Side-chain substitutions in a minibinder against dihydrofolate reductase

The target was a Bacteroidota dihydrofolate reductase: MPTPKVFLYISMSLDGFIATEDDDLSWLDAMMVEGEDYNYGEIMARTGSYVVGRKTYDKVVEMVGEFPQRKNFPCYVITRQKLPNEDNLTFHGGDVEALVNRLKKEGRGDIYCDGGSQVVKLFMEADLIDEYIISIVPALLGSGKRLFSGGATPGSIRLIKQEHFKSGLVQLRYKRLKKEL

The starting binder was a three-helix protein of 92 residues: LSAAQRRRKGEVFREVIFLARYVQNLANLALYQAPKGDVEKRAKLEEAKKELRRLRRRAKAEQATDGDDSELLRILAEVREVYRQVRALFDQ

Predicted structure:
């Protein structure tokens, strides 16, 4: 069986933001069109474990009253706070590289790195992302939380797939090319 | 509306949008996993997505008015009800 891949699946504005400073996502509303899921089902079907930032976790719990993703696959919330683990829900404050290496050895399926920007930064600094699946929304936000905020390990990526949608959304899939040493 | 009332209305609006998007994604996952022959479940999931689009449009229209947050709170409750329906279908 192939080794699990770490993938980033996330939307950003054309000018590179994933949210406004106050976490307003209403700019994504125009993308909610009939008959279109932007490959979300396919992406979730390949997922064997899910990694997300504490701020996003808190937002889901605040809005929903639970973290229902843990019913779909093992979830890992990145936080420095010591919090008790729950069924399929682990609070991880340490070395994200160690976490990813352990998950790859477990072989449950691919590792979905959700976001926000801080988690993406940690994963890119450690050069952990194998595949970038970026949805570019036809919007300019002008300011906000950047998807890419520096600190990435320099290197090459290869275009695997590009797709555009009637909504004007463009989805790009890149594979990270790693040096063999 | 006062400045405080406008801020609260904006907060409720953002909650509606956040939850509607979240439930849409759950419905899309449920549709991807549902057997193609389960016509009834698939139809219910598609109807839920349609209702979410209607609720989002209602929320956008209401946000543009001078009204308070009462209608947005009603819409939020309706989005929460759609969430419960979609969750039940997903958990089958």
């Amino acid at each position: 069986m192939p080794t699990p891949k770490v993938f980033l699946y996330i939307s950003m504005s054309l000018d590179g933001f994933i949210a406004t400073e106050d976490d307003d996502l209403s700019w994504l509303d125009a993308m909610m069109v009939e008959g279109e899921d932007y490959n979300y089902g396919e992406i979730m079907a390949r997922t064997g474990s899910y990694v997300v930032g504490r701020k996003t976790y808190d937002k889901v719990v605040e809005m929903v009253g639970e973290f229902p993703q843990r019913k779909n696959f093992p979830c890992y919330v990145i936080t420095r706070q010591k919090l008790p683990n729950e069924d399929n829900l682990t609070f991880h404050g340490g070395d994200v590289e160690a976490l990813v290496n352990r998950l790859k050895k477990e072989g449950r399926g691919d590792i979905y790195c959700d976001g926000g920007s801080q988690v993406v930064k940690l994963f890119m600094e450690a050069d952990l992302i194998d595949e970038y699946i970026i949805s570019i929304v036809p919007a300019l936000l002008g300011s906000g939380k950047r998807l890419f905020s520096g600190g990435a390990t320099p290197g090459s990526i290869r275009l695997i797939k590009q797709e555009h949608f009637k909504s004007g959304l463009v989805q790009l899939r890149y594979k990270r090319l790693k040096k063999e040493l | 509306l006062s400045a405080a009332q406008r801020r609260r209305k904006g907060e409720v609006f953002r909650e509606v949008i956040f939850l509607a998007r979240y439930v849409q994604n759950l419905a899309n996952l449920a549709l991807y996993q549902a057997p193609k022959g389960d016509v009834e479940k698939r139809a219910k999931l598609e109807e839920a997505k349609k209702e979410l689009r209607r609720l989002r449009r209602r929320a956008k229209a209401e946000q543009a008015t001078d009204g308070d947050d009462s209608e947005l709170l009603r819409i939020l409750a309706e989005v929460r009800e759609v969430y419960r329906q979609v969750r039940a279908l997903f958990d089958q």

The site was largely helical. It offered nonpolar surface at target Leu25, Leu28 and Met32, at Tyr40 and Met44, and at Val60, Met63, Val64 and Pro68, along with the acidic Asp22, Asp29, Glu34 and Glu66. The binder's first helix made most of the contacts, supported by the other two.

All structures and effects described here were computed predictions, not measurements. Each variant carried substitutions in the binder and was compared with the parent, the best design up to that point.

The first variant was p.Leu29Phe/p.Lys50Arg. Leu29, in helix 1, lay against target Tyr40 and Met44, while Lys50, in helix 2, had no steady partner. Set against the parent, the variant was predicted to bind better, and both substitutions were carried forward. Phe29 kept the old contacts and reached target Asn72, while Arg50 stayed free. The larger ring may have covered this patch more fully, but neither change was tested alone.

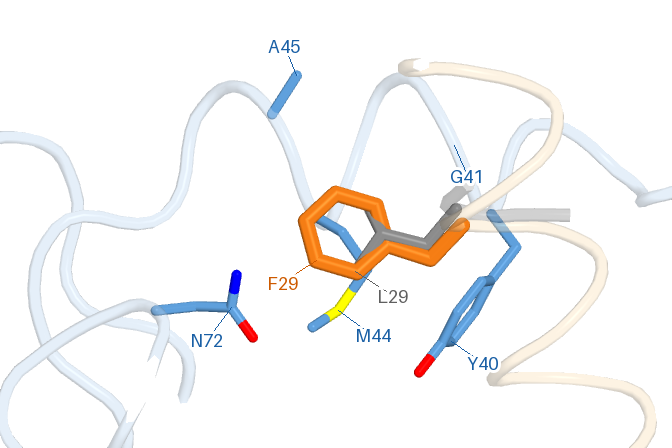
Substitution p.Leu29Phe beside target Tyr40, Met44 and Asn72, with the old side chain gray, the new one orange and target residues blue. These views use one predicted model apiece and draw its polar contacts as dashes; the text follows the consensus of the predictions, so the two can differ.

In p.Phe18Leu/p.Arg53Tyr, Phe18 of helix 1 had covered target Lys59, Val60 and Met63, and Arg53 of helix 2 had grazed target Met32, Val33 and Glu34. Checked in silico, the pair looked like a downgrade. Leu18 retained only target Met63, Tyr53 met target Glu34, and contacts with target Asp22 and Ser26 fell away. Lost aromatic bulk was a plausible cause, though Tyr53 may have contributed.

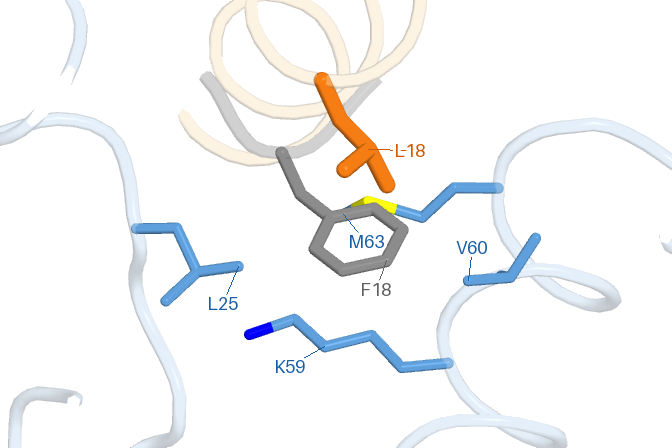
Substitution p.Phe18Leu with target Leu25, Lys59, Val60 and Met63.

Variant p.Val16Thr/p.Gly67Glu changed a helix 1 residue and a loop residue, neither in steady contact with the target. Were it adopted, the target was expected to be held more weakly. The new residues made no contact either, but binder Arg14 lost its salt bridge and hydrogen bond to target Asp22, despite gains elsewhere. The effect was presumably indirect, through the binder's fold or placement.

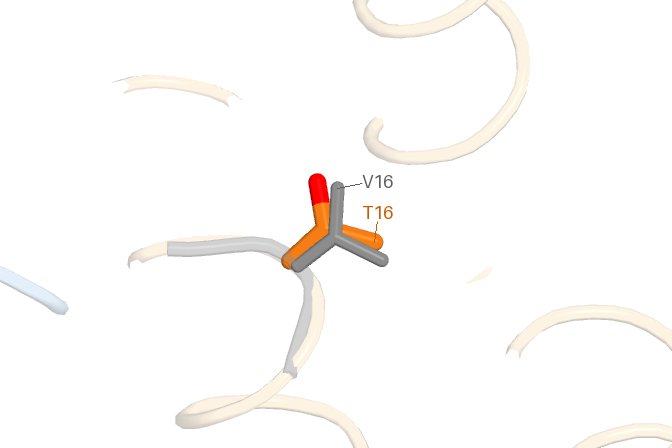
Substitution p.Val16Thr, with the old binder laid onto the new pose and no target residue near enough to draw.

In p.Phe29Ile/p.Arg87His, Phe29 had touched target Tyr40, Met44 and Asn72, while Arg87 of helix 3 had paired with target Glu66 close to the like-charged target Lys71. Modelled binding proved indistinguishable from the parent's. Ile29 kept the same partners, and His87 hydrogen-bonded to target Lys71. Relief of repulsion may have offset the lost salt bridge.

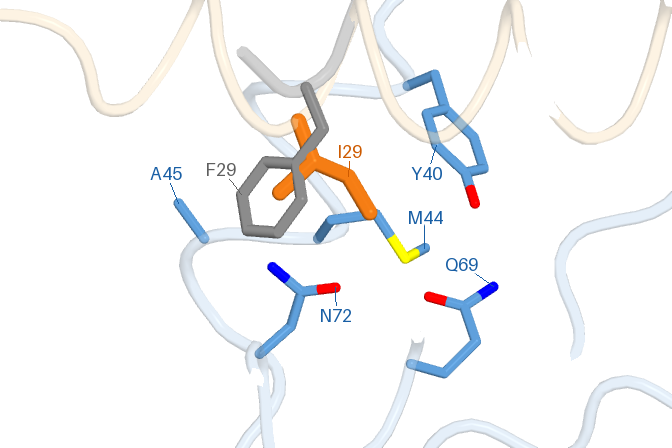
Substitution p.Phe29Ile with target Tyr40, Met44 and Asn72.

Variant p.Leu19His replaced a helix 1 leucine resting on target Met63. In silico, it looked like a wash. His19 kept that contact and hydrogen-bonded to the backbone of target Lys59. Losses elsewhere, including the salt bridge from binder Asp91 to target Lys71, may have cancelled the gain.

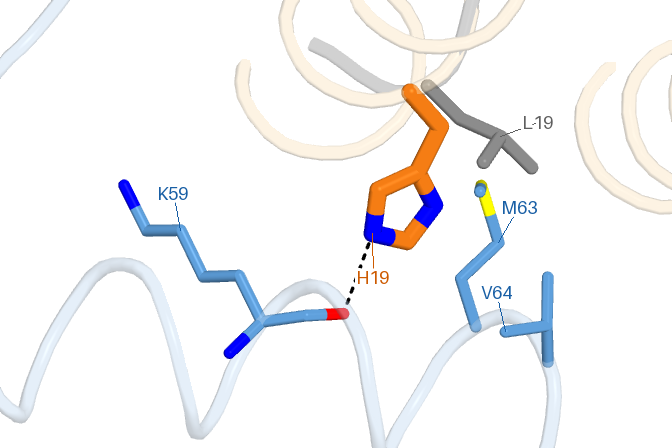
Substitution p.Leu19His with target Lys59, Met63 and Val64.

Variant p.Arg80Tyr altered a helix 3 arginine that hydrogen-bonded to the backbone of target Met63. With this change, the target was predicted to be held equally tightly. Tyr80 gave up the bond and leaned on target Val64, apparently an even trade.

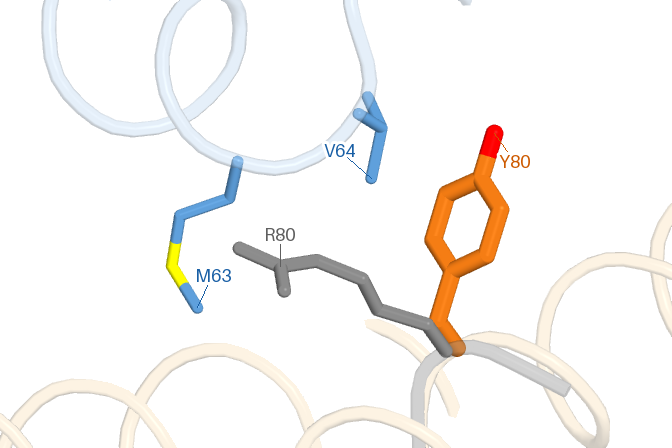
Substitution p.Arg80Tyr with target Met63 and Val64.

In p.Gln24Phe/p.Tyr83Arg, Gln24 of helix 1 had touched target Met32, and Tyr83 of helix 3 had lain on target Val64 while hydrogen-bonding to target Glu66. Against the parent, computed binding was inferior. Phe24 still met target Met32, Arg83 bonded to the backbone of target Val64, and contacts with target Asp22 and Ser26 were lost. Tyrosine's combination of ring and hydroxyl may have been missed, although the two effects were not separated.

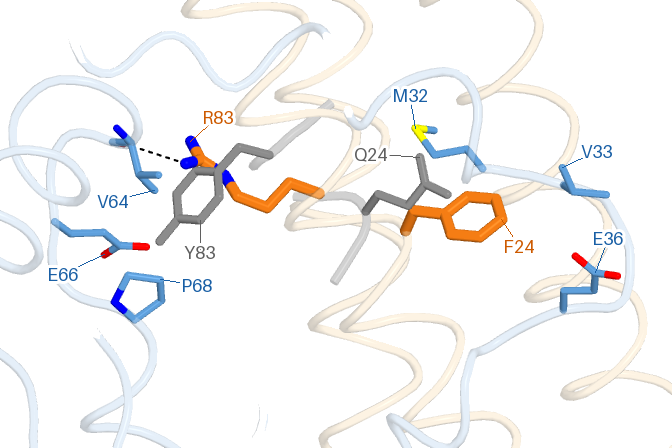
Substitutions p.Gln24Phe/p.Tyr83Arg with target Met32, Val64 and Glu66.

Variant p.Arg21Lys/p.Arg80Trp replaced Arg21, which lay in helix 1 against target Leu28, and Arg80, bonded to the backbone of target Met63. The computed result was a step down. Lys21 still touched target Leu28, while Trp80 exchanged the bond for contact with target Val64. Tyrosine had made that exchange harmlessly, so the bulkier tryptophan or the lysine seemed a likelier cause.

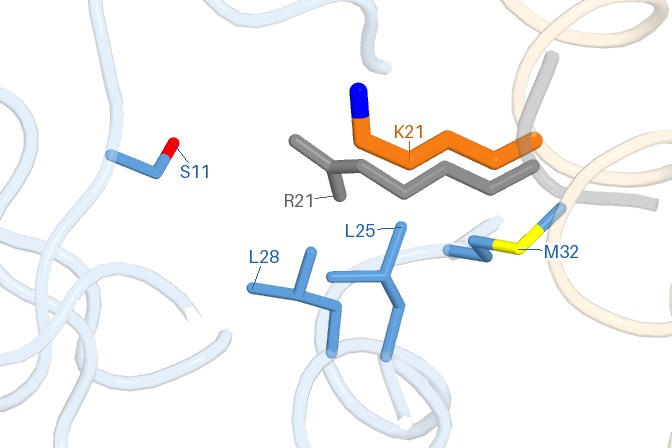
Substitution p.Arg21Lys with target Leu25, Leu28 and Met32.

Variant p.Arg53Ala shortened a side chain that only brushed target Met32, Val33 and Glu34. If it were adopted, the predicted hold on the target would be about as tight. Ala53 had no steady contact, suggesting that the arginine had contributed little.

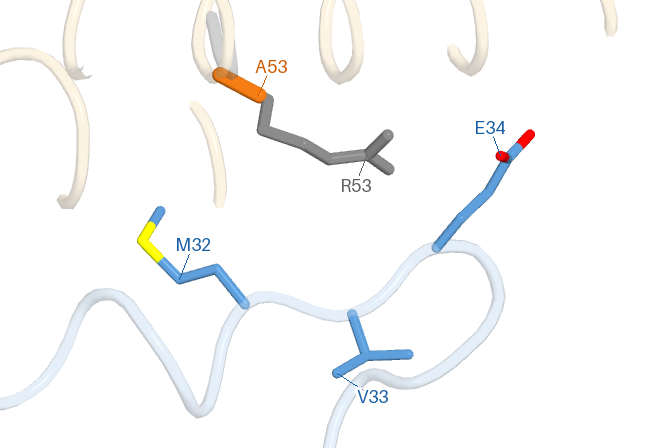
Substitution p.Arg53Ala with target Met32, Val33 and Glu34.

Variant p.Arg80Gln returned to the arginine bonded to the backbone of target Met63. Compared with the parent, its predicted binding was superior, and it became the new parent. Gln80 preserved the bond, while binder Leu19 gained contact with target Val64 and binder Tyr83 settled against target Glu66. A shorter, neutral donor probably let its neighbors fit more closely. Tyrosine had also removed the charge, but had sacrificed the bond.

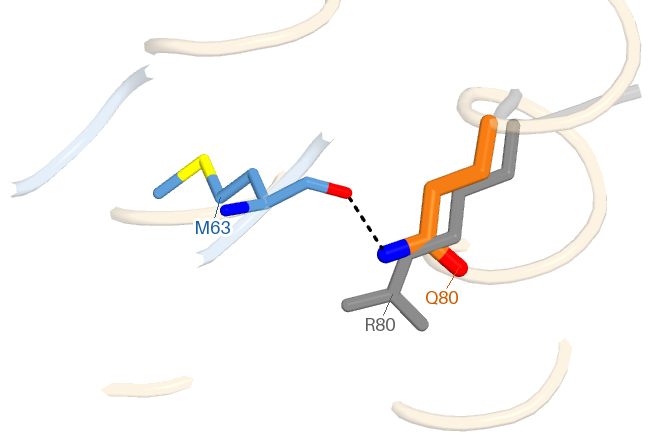
Substitution p.Arg80Gln with target Met63.

In p.Gln24Leu/p.Phe29Ile, Gln24 had rested on target Met32, and Phe29 on target Tyr40, Met44 and Asn72. Examined in silico, the variant looked like a downgrade. Leu24 kept its partner, but Ile29 fell short of target Asn72. Since isoleucine had been tolerated in another pairing, either losing Gln24 was costly or His87 had perhaps masked a penalty before.

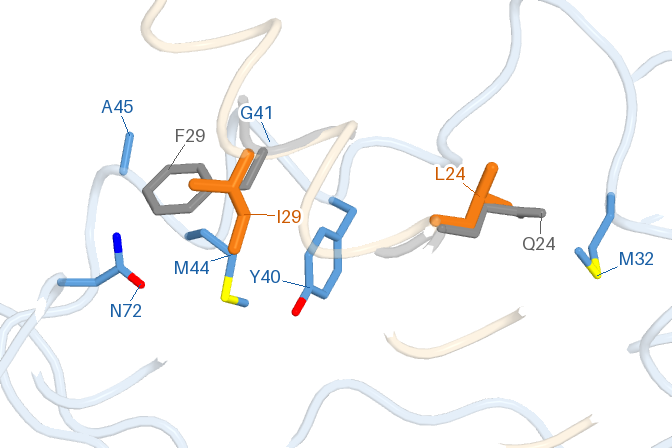
Substitutions p.Gln24Leu/p.Phe29Ile with target Met32, Tyr40, Met44 and Asn72.

In p.Arg21Leu/p.Phe90Gln, Arg21 had lain across target Leu28 and Met32, and Phe90 of helix 3 against target Asn72. With both changes, the target was expected to be held more tightly, and this variant became the parent. Leu21 kept both partners, whereas Gln90 only skimmed its own. Binder Leu26, Phe29 and Arg50 gained contacts with target Pro68, Phe73 and Glu34, respectively, while binder Tyr22 let go of target Gln69. Leucine plausibly suited its nonpolar neighbors better than arginine or lysine, but its share of the gain was not isolated.

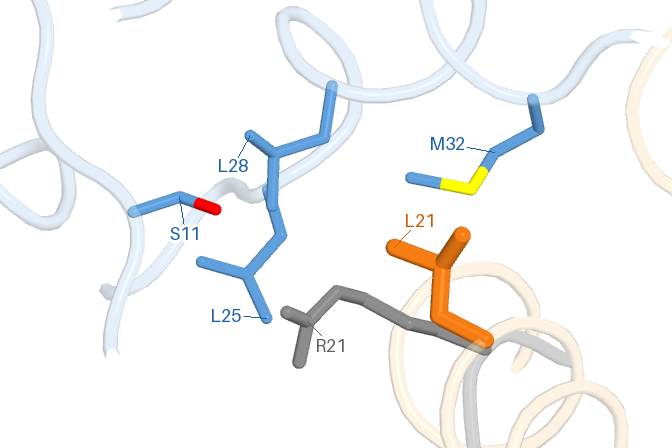
Substitution p.Arg21Leu with target Leu25, Leu28 and Met32.

Variant p.Gln90Ser trimmed the glutamine that skimmed target Asn72. Set beside the parent, it was indistinguishable in modelled binding. Ser90 had no steady partner, and binder Arg87 lost its salt bridge to target Glu66, so neither interaction appeared essential.

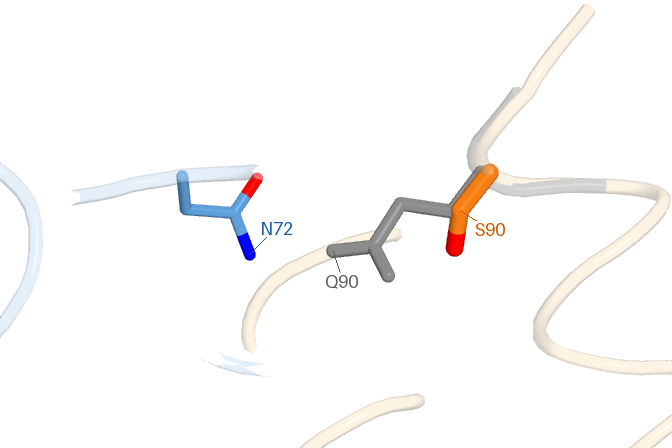
Substitution p.Gln90Ser with target Asn72.

In p.Arg56Ala/p.Ala88Glu, Arg56 of helix 2 had formed a salt bridge with target Asp29 and touched target Met32, while Ala88 of helix 3 had no partner. The prediction came out level with the parent. Ala56 scarcely reached target Met32, and Glu88 remained free. The bridge may have been worth little, as is common for ion pairs exposed to water.

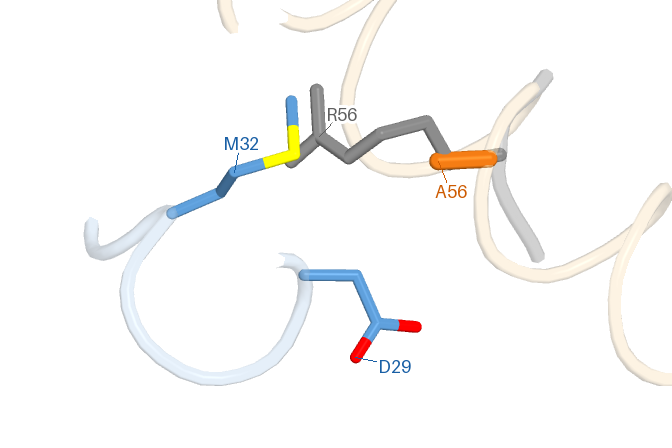
Substitution p.Arg56Ala with target Asp29 and Met32.

Variant p.Ile17Leu/p.Leu19Val altered helix 1, where Ile17 touched target Leu25 and Ser26, and Leu19 touched target Met63 and Val64. Were it adopted, the target was predicted to be held just as tightly. Leu17 kept only target Ser26 and Val19 only target Met63. The lost packing may have been minor, or balanced by a salt bridge gained between binder Arg53 and target Glu34.

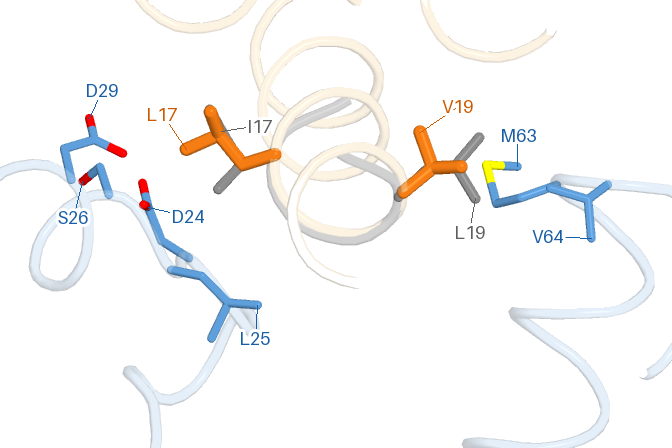
Substitutions p.Ile17Leu/p.Leu19Val with target Leu25, Ser26, Met63 and Val64.

In p.Leu19Val/p.Phe29Leu, Leu19 had those same partners, and Phe29 by now spanned target Tyr40, Gly41, Met44, Ala45, Asn72 and Phe73. Computed binding was found to match the parent's. Val19 again kept target Met63, Leu29 kept target Tyr40, Met44 and Asn72, and binder Glu15 gained a salt bridge to target Lys59. That bridge may have compensated, but the result cautioned against crediting the first variant's gain to phenylalanine alone.

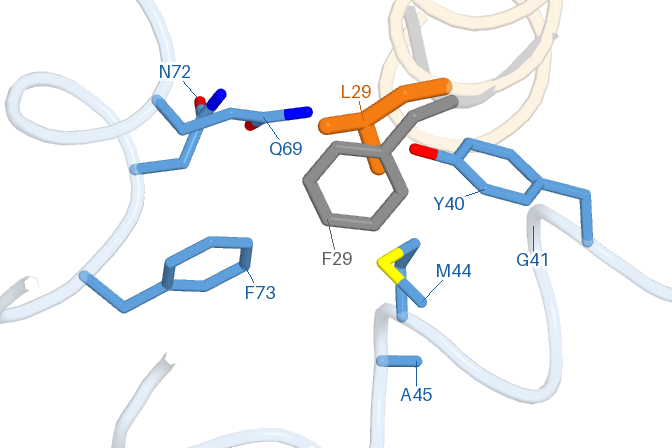
Substitution p.Phe29Leu with target Tyr40, Met44, Asn72 and Phe73.

Variant p.Gln33Glu placed a charge on a helix 1 residue in marginal contact with target Asn72. Checked in silico, it made no clear difference. Glu33 remained just as marginal, probably too peripheral for its charge to matter.

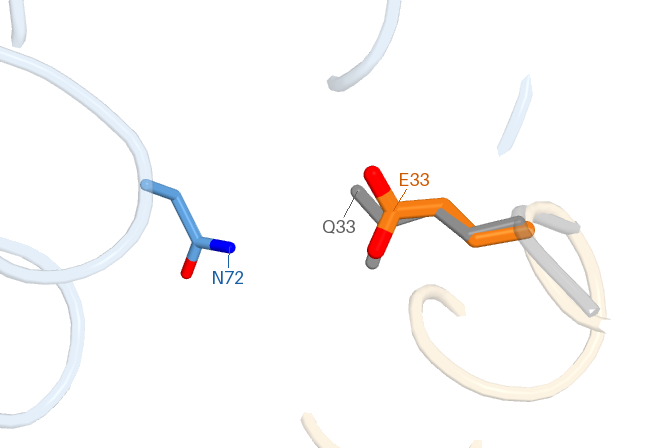
Substitution p.Gln33Glu with target Asn72.

The best design overall carried p.Arg21Leu/p.Leu29Phe/p.Lys50Arg/p.Arg80Gln/p.Phe90Gln. Its interface was modelled with confidence, and it was predicted to bind far better than the starting binder.

Its sequence was: LSAAQRRRKGEVFREVIFLALYVQNLANFALYQAPKGDVEKRAKLEEAKRELRRLRRRAKAEQATDGDDSELLRILAEVQEVYRQVRALQDQ

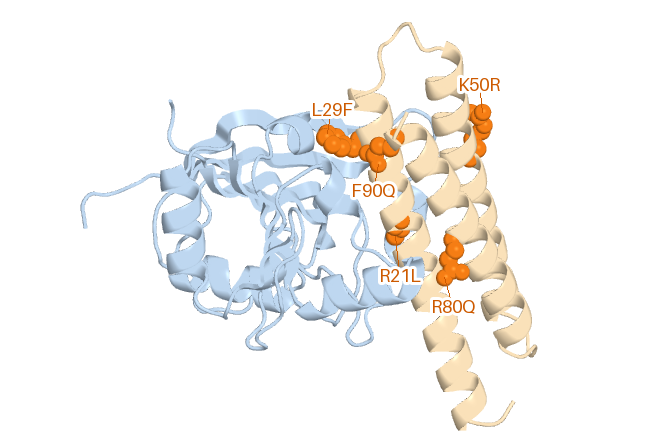
The final complex, with the target pale blue, the binder pale orange and side chains that differ from the start as orange spheres.

Taken together, the predictions favored a first helix that laid nonpolar side chains on the target's nonpolar patches: binder Phe18 on target Val60 and Met63, binder Leu21 on target Leu28 and Met32, and a sizable hydrophobic residue at binder position 29 on target Tyr40 and Met44. In helix 3 they favored a neutral hydrogen-bond donor, Gln80, at the backbone of target Met63, the only gain traced to a single substitution, and retention of Tyr83 against target Val64 and Glu66. Binder Arg14, Arg50 and Lys60 supplied positive charge opposite target Asp22, Glu34 and Asp29, respectively.

Binder positions 17, 19, 33, 53, 56 and 90 each accepted changes with little predicted effect. The predictions disfavored variants that shrank Phe18, put arginine in place of Tyr83, made Gln24 hydrophobic, combined Lys21 with Trp80, or altered Val16 and Gly67 away from the interface. Several of these also loosened binder Arg14 from target Asp22. All were paired substitutions, so each warning applied most securely to the pair tested.